The target is a DUF6894 family protein from an unclassified Methylobacterium, or possibly one domain of it: MRYFFDVHAGSLSDWDDVGIFVKDLDDAVSHATYMLAVVLGDIDRLGGDRHAVIMIRDSSGIPIATVKGHGREEPRVIFSLRR

The starting binder is a nanobody: QVQLVESGGGLVQAGGSLRLSCAASGFTSGSYIAYWYRQAPGKEREWVAAIGGSNGYTRYADSVKGRFTISRDNAKNTVYLQMNSLKPEDTAVYYCNVLDLSSDDDQNQYWGQGTQVTVSA

The two are predicted to dock like this:
């Protein structure tokens, strides 16, 4: 299945127009969690506020989940209740 | 408490214009991503436009590029969709959606109730 992964960090927003084919939503969440770790690592190197969100959108462009990083806490996965 | 309220919908002839508003009560200005979606009768909800938390980050669906403009007024904490050159196929309920970047709640996405746009031939 194809999912889109938008990155939001501070004032930066990067909308994913390409998407990635993964097996299912669980794999999409795993991929977003990896992306989040990379983004937070880049923020650490630049001395910024360690805060970012990855928005997961389905093949129709509808938001279905986010993976949120804040400080040193474990990433949080928040599913949309609207489909 | 937070609330999204859309307004500005109505009936318009093809070629006309409308401006939709989404009042984002309770959200911190500049700390949320805003989207416009629409749903036509018998169809799936589809994305229309997005605007980032700060300056100049906008995105549009191909079907509305050049005709629609998304913007925000941080002083009024309101997001707009200017719709020009309207076509009958733009007929839909238009929904505001917000991704709250600052929330620690279990819910970080919010939807408004929608506003009807009807474009007659």

The site is largely made of strands and their connecting loops. The nanobody's CDR1 and CDR2 meet target His8, Trp15 and Asp17, and its framework rests against target Ile62 and Pro63. CDR3 covers target Val53 and Met55 and reaches Lys68, Arg76 and Ile78. Residues are numbered sequentially along each chain, without an antibody numbering scheme.

All structures and effects here come from computation, and none from experiment. Each round makes its replacements in the baseline, the best design up to that point.

## Round 1: position 105

Does the D105E variant show enhanced predicted affinity over the baseline? No, diminished. Binder Asp105, in CDR3, makes a backbone hydrogen bond to target Arg76. Glutamate loses that bond and only grazes target Lys68 and Ile78, while binder Gln109 leaves target Pro63. The charge is unchanged, so the longer side chain probably disturbs how the loop lies. Asp105 stays.

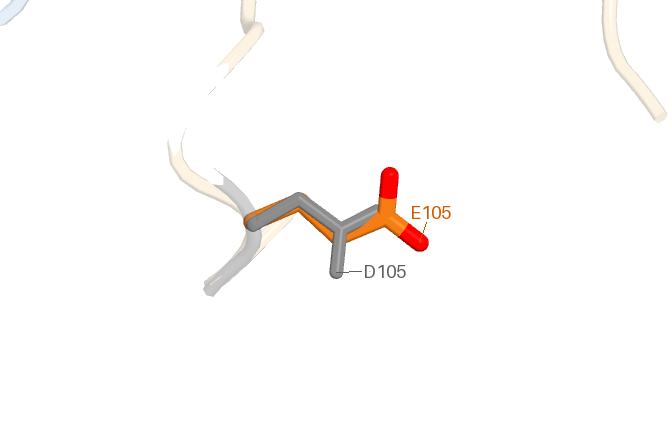
Close-up of D105E, with the old side chain gray and the new one orange; target residues, blue in these close-ups, are too distant to be drawn here. In every panel, a dashed line is a polar contact in that particular model; some don't hold up in repeat predictions, and the text doesn't count them.

## Round 2: position 50

Is A50F tolerated without loss of predicted affinity? Yes, with affinity about unchanged. Binder Ala50, in CDR2, touches target Trp15, and phenylalanine extends that contact to His8 and Ser13. However, binder Tyr57 loses its own hold on Trp15, so the new ring may simply trade one contact for another. The baseline keeps alanine.

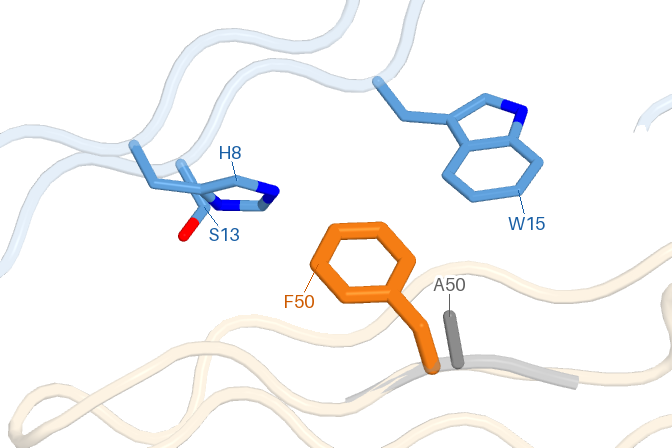
Close-up of A50F with target His8, Ser13 and Trp15.

## Round 3: position 33

In brief, what is I33N predicted to do to binding? It impairs it. Binder Ile33, in CDR1, lies against target His8, which asparagine hardly reaches, and binder Gln109 also loses target Met55. A polar amide seems a poor substitute for a hydrocarbon surface against this ring. Ile33 is retained.

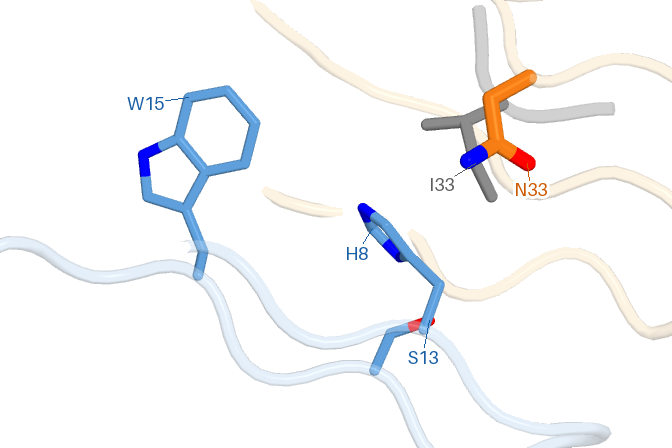
Close-up of I33N with target His8, Ser13 and Trp15.

## Round 4: position 106

Suppose someone claims that D106Y is a better binder than the baseline. Do the predictions agree? They disagree; it binds worse. Binder Asp106, in CDR3, forms a salt bridge with target Arg76. Tyrosine can lie against the arginine but cannot pair with its charge, and binder Asn108 loses target Ile78 as well. The ring apparently fails to repay these losses, and aspartate stays.

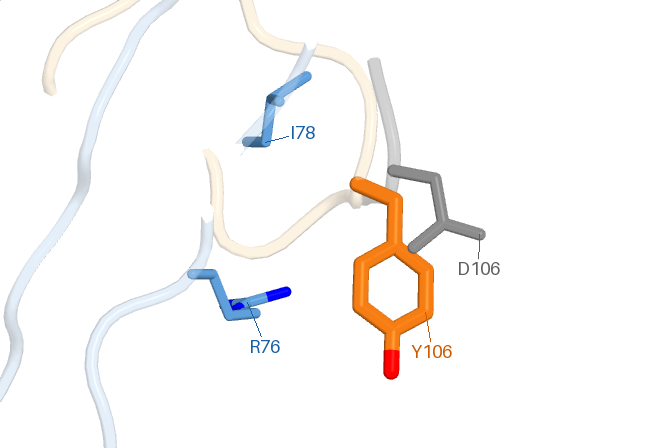
Close-up of D106Y with target Arg76 and Ile78.

## Round 5: position 103

How does S103T stack up against the baseline on predicted binding? It falls behind. Serine and threonine at this CDR3 position both make a backbone hydrogen bond to target Lys68, so the differences lie elsewhere. Binder Asp104 exchanges its salt bridge with Lys68 for a hydrogen bond to target His70, and binder Asn108 and Gln109 lose target Ile78 and Pro63. Threonine's extra methyl may shift the loop, and the replacement is dropped.

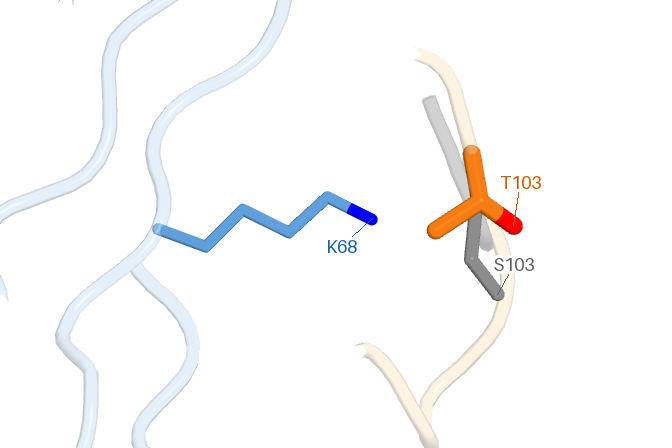
Close-up of S103T with target Lys68.

## Round 6: position 109

Does Q109N give enhanced predicted affinity over the baseline? Yes, enhanced. Binder Gln109, late in CDR3, touches target Met55 and Pro63. The shorter asparagine keeps Pro63 and exchanges Met55 for Ser80. Framework Trp111 now reaches Pro63 too, suggesting that the smaller amide lets this region settle closer. Binder Asn55 gains a hydrogen bond to the backbone of target Ser11, but it also did so in rounds 1 and 2 without an overall benefit. Q109N enters the baseline.

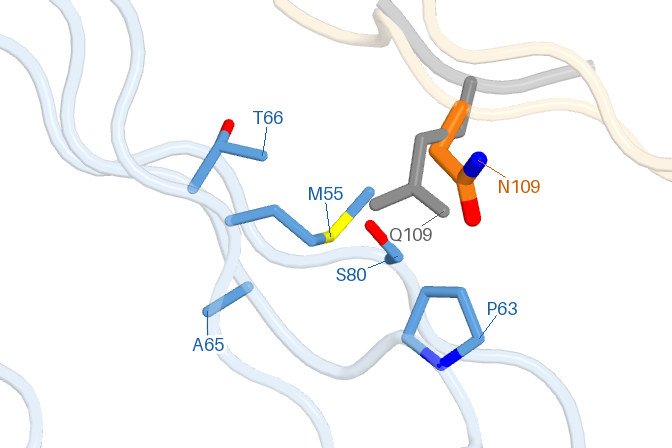
Close-up of Q109N with target Met55, Pro63, Ala65, Thr66 and Ser80.

## Round 7: positions 50 and 109

Is A50L/N109D tolerated without loss of predicted affinity? No, a great deal is lost. In the baseline, binder Ala50 meets target Trp15, and binder Asn109 meets target Pro63 and Ser80. The variant has no reliable placement, so its contacts cannot be read. A charge beside proline could be costly, and leucine could fit badly near Trp15, but neither is tested alone. Both are discarded.

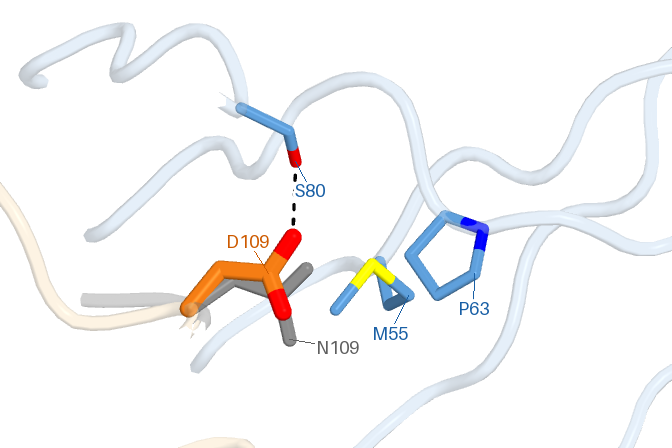
Close-up of N109D with target Met55, Pro63 and Ser80.

## Round 8: position 108

What, briefly, is the predicted effect of N108R on binding? It impairs it severely. Binder Asn108, in CDR3, hydrogen-bonds to target Thr66 and rests against Ile78. With arginine, no trustworthy complex emerges. A long, charged side chain plausibly cannot fit where a compact amide serves both neighbors. Asn108 remains.

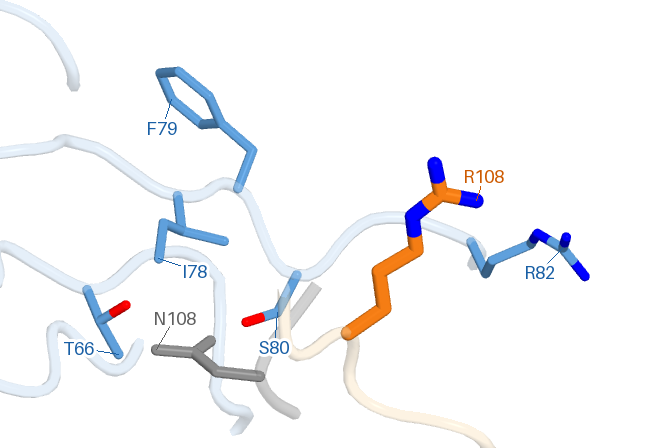
Close-up of N108R, with the variant laid onto the baseline's pose, showing target Thr66, Ile78, Phe79, Ser80 and Arg82.

## Round 9: position 109

Would you agree that N109R is predicted to bind better than the baseline? You should disagree; it is predicted to bind far worse. Binder Asn109 sits against target Pro63 and Ser80, whereas the arginine variant cannot be placed with any certainty. Together with asparagine's advantage over glutamine, this suggests a space suited to a short, neutral side chain. Asn109 stays.

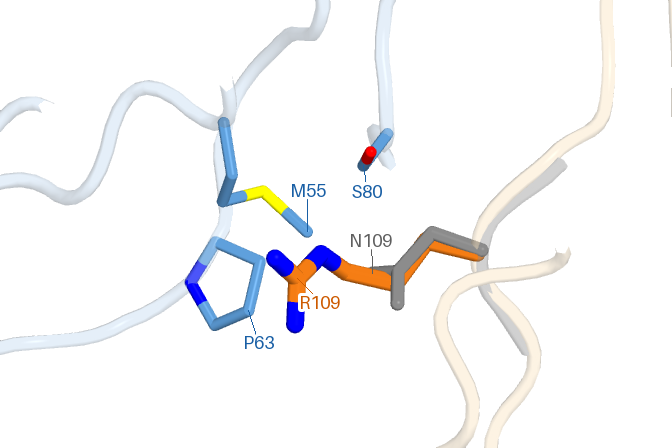
Close-up of N109R, with the variant laid onto the baseline's pose, showing target Met55, Pro63 and Ser80.

## Round 10: position 102

Where does S102R stand against the baseline on predicted binding? Ahead of it. Binder Ser102, in CDR3, only brushes target Lys68. Arginine reaches out to form a salt bridge with target Asp49 and lies along His51, although binder Asn109 loses target Pro63. Unlike the arginines at 108 and 109, this one displaces a nearly idle residue and finds an acidic partner, which likely explains the gain. S102R is carried forward.

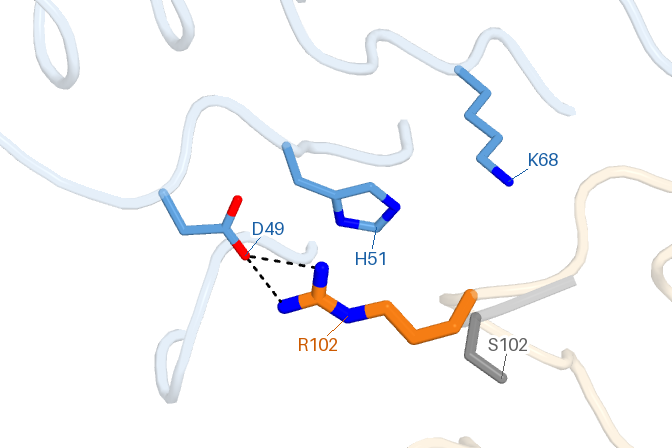
Close-up of S102R with target Asp49, His51 and Lys68.

## Round 11: positions 51 and 106

Does the I51L/D106L variant show enhanced predicted affinity? No, it is greatly diminished. Binder Ile51, in CDR2, has only marginal contact with target Trp15, while binder Asp106 pairs with target Arg76. The variant yields no dependable model of the complex. Removing the acid is a reasonable suspect after round 4, but the change at 51 may contribute too. Neither is kept.

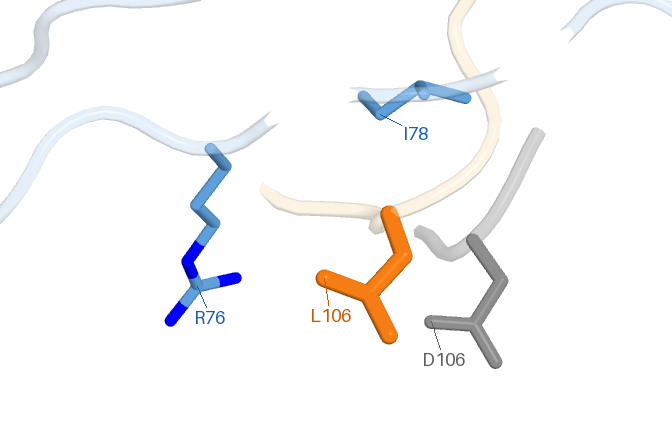
Close-up of D106L with target Arg76 and Ile78.

## Round 12: positions 53 and 57

Can the binder take G53Q/Y57I without losing predicted affinity? Yes, and affinity even improves. In CDR2, Gly53 scarcely meets target Ser13, whereas glutamine reaches the backbone of target Gly10 with a hydrogen bond. Isoleucine at 57 keeps the contact that tyrosine made with target Trp15.

Binder Tyr35 now hydrogen-bonds to Trp15, binder Arg59 bonds to that residue's backbone, and framework Tyr95 meets target Arg83. The new glutamine bond may help, as may a better fit around Trp15, but their shares cannot be separated. Both replacements join the baseline.

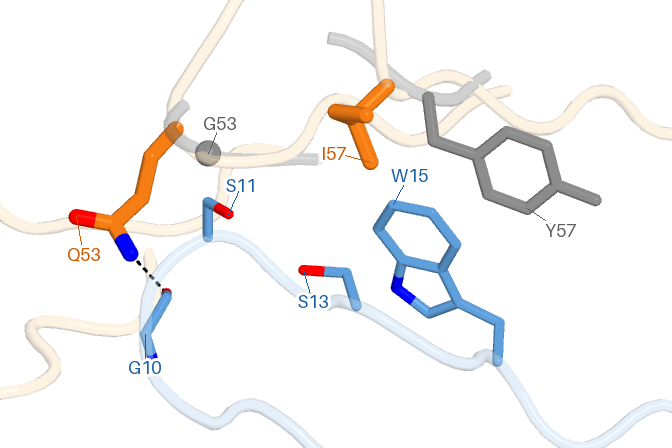
Close-up of G53Q/Y57I with target Gly10, Ser11, Ser13 and Trp15.

## Round 13: position 35

In short, how does Y35M affect predicted binding? It has little effect. Binder Tyr35, in CDR1, both touches target Trp15 and hydrogen-bonds to it, while methionine only skims Trp15 and Pro63. Binder Ile33 also loses Trp15, and binder Asn109 gains target Met55. The contacts do not readily explain so level a result, though they imply that the tyrosine's bond is dispensable. The baseline keeps Tyr35.

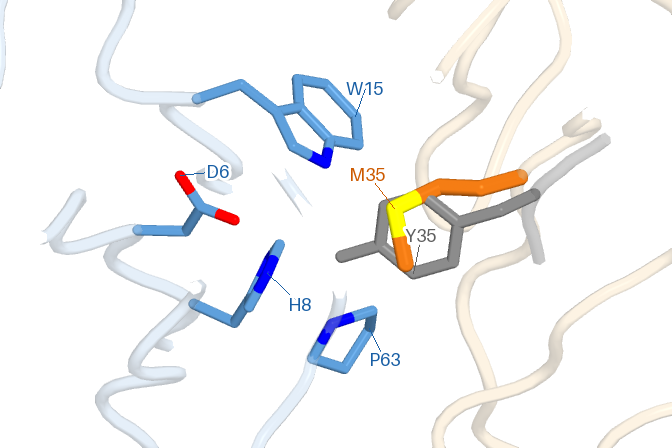
Close-up of Y35M with target Asp6, His8, Trp15 and Pro63.

## Round 14: positions 33 and 99

Take the claim that I33L/L99I outbinds the baseline. Do the predictions support it? No; it binds far worse. At binder position 33, leucine keeps target His8 but loses Trp15. At 99, in CDR3, isoleucine keeps target Met55 and adds Pro63. Meanwhile binder Leu101 loses target His8, Asp104 its salt bridge with target Lys68, and Tyr95 its contact with target Arg83. Only the branching has changed, so shape evidently matters, although we cannot say at which position. Both are dropped.

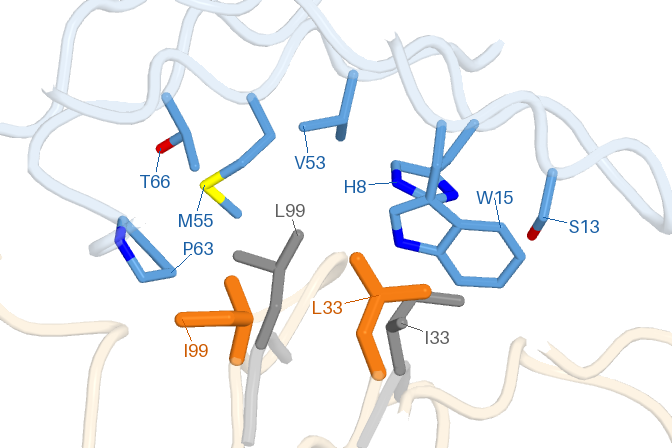
Close-up of I33L/L99I with target His8, Ser13, Trp15, Val53, Met55, Pro63 and Thr66.

## Round 15: position 33

How does I33V compare with the baseline on predicted binding? Roughly level. Binder Ile33 touches target His8 and Trp15, and the shorter valine keeps only His8. Set beside asparagine in round 3, this suggests that nonpolar contact with His8 matters more than reaching Trp15. Leucine lost the same Trp15 contact, so that loss alone is unlikely to explain round 14. Ile33 stays.

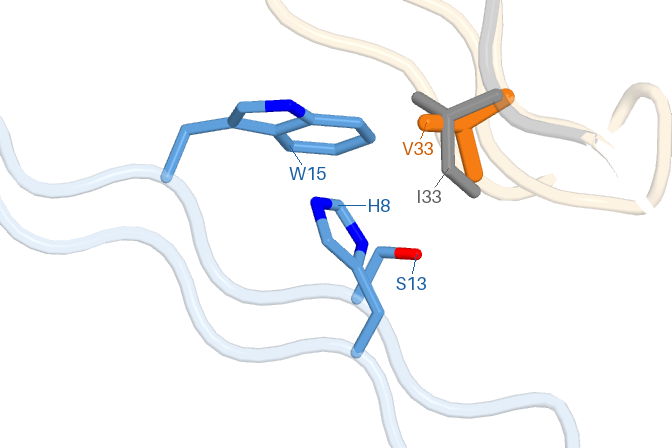
Close-up of I33V with target His8, Ser13 and Trp15.

## Round 16: position 99

Is predicted affinity enhanced by L99F? No, it is sharply diminished. Binder Leu99 rests on target Met55, and phenylalanine spreads to Pro63 and Thr66 as well. Yet binder Ile33 loses target Trp15, and framework Glu44 loses a hydrogen bond to target Ser60. The rigid ring may wedge the surfaces out of register, a reminder that touching more residues need not mean fitting better. Leucine is retained.

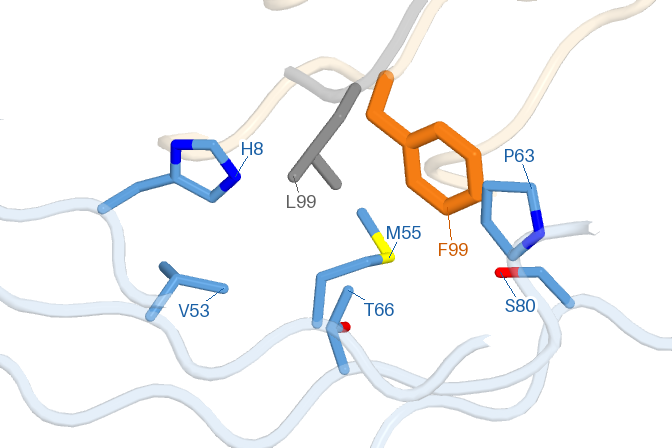
Close-up of L99F with target His8, Val53, Met55, Pro63, Thr66 and Ser80.

## Round 17: position 30

Is G30N tolerated without a predicted loss of affinity? Yes, with affinity essentially unchanged. Neither glycine nor asparagine at this CDR1 position makes lasting contact with the target, so there is apparently little to gain or lose. The baseline keeps Gly30.

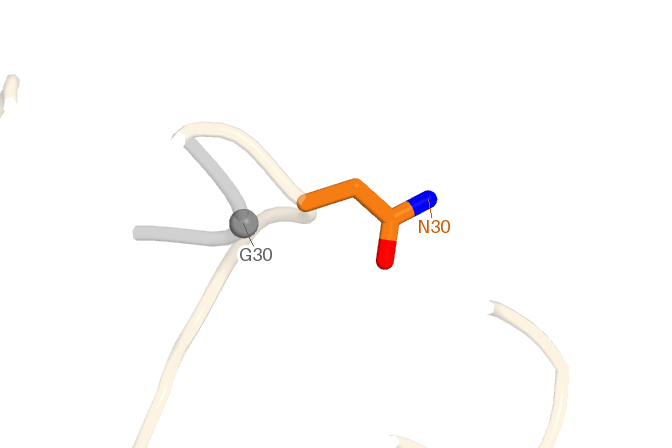
Close-up of G30N, with no target residue near enough to be drawn.

## Round 18: positions 35 and 107

Briefly, what is Y35K/Q107R expected to do to binding? It impairs it badly. In the baseline, binder Tyr35 engages target Trp15, and Gln107, in CDR3, touches target Leu81. The variant docks differently, with the lysine just grazing the target's Met35 and the arginine finding no stable partner. Positive charge may suit the original surroundings poorly, but the pairing hides which replacement is responsible. Neither is adopted.

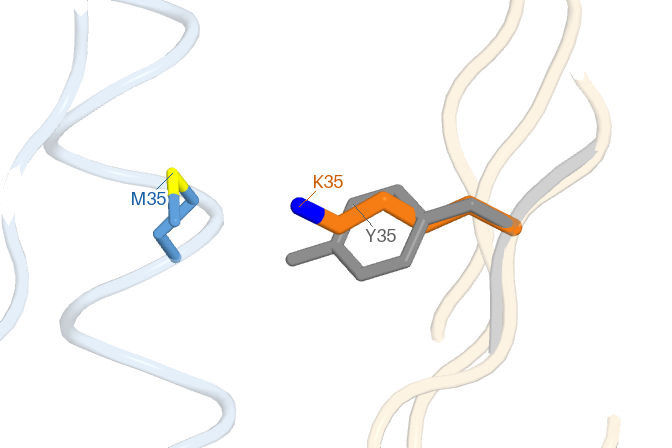
Close-up of Y35K, with the baseline binder laid onto the new pose, showing target Met35.

## The resulting design

The best design carries G53Q/Y57I/S102R/Q109N. It is predicted to bind far better than the starting nanobody, and its interface is modelled with confidence.

Its sequence is: QVQLVESGGGLVQAGGSLRLSCAASGFTSGSYIAYWYRQAPGKEREWVAAIGQSNGITRYADSVKGRFTISRDNAKNTVYLQMNSLKPEDTAVYYCNVLDLRSDDDQNNYWGQGTQVTVSA

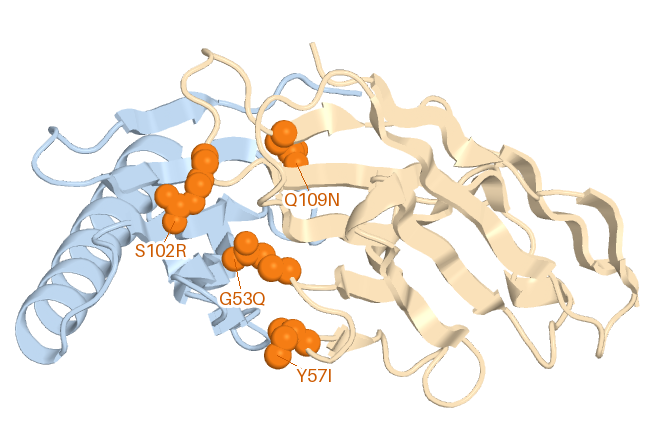
The whole final complex, with the target pale blue, the binder pale orange and the side chains that differ from the start as orange spheres.

## What does this target want from a binder?

The predictions favor a nonpolar center of the right shape: isoleucine or valine at binder position 33 against target His8, and Leu99 against target Met55, with Leu101 covering target His8 and Val53. Target Trp15 is surrounded by binder Ile33, Tyr35, Ala50, Ile57 and Arg59, which also pairs with target Asp17. This region has some latitude, accepting methionine at 35 or phenylalanine at 50 without a predicted gain.

Around that center, the predictions favor polar side chains that have partners. Binder Arg102 reaches target Asp49, and Gln53, tested only together with Ile57, reaches the backbone of target Gly10. CDR3 does best with Ser103 and aspartates at 104 to 106 near target Lys68 and Arg76, although the Asp106 salt bridge is not evident in the final model. Short, neutral asparagines suit 108, against target Thr66 and Ile78, and 109, against target Pro63 and Ser80.

The predictions argue against a polar residue at 33, an aromatic ring at 99, arginine at 108 or 109, and removing the acid at 106. They also discourage even modest enlargement at 103 or 105, where CDR3 lies along the target through backbone hydrogen bonds.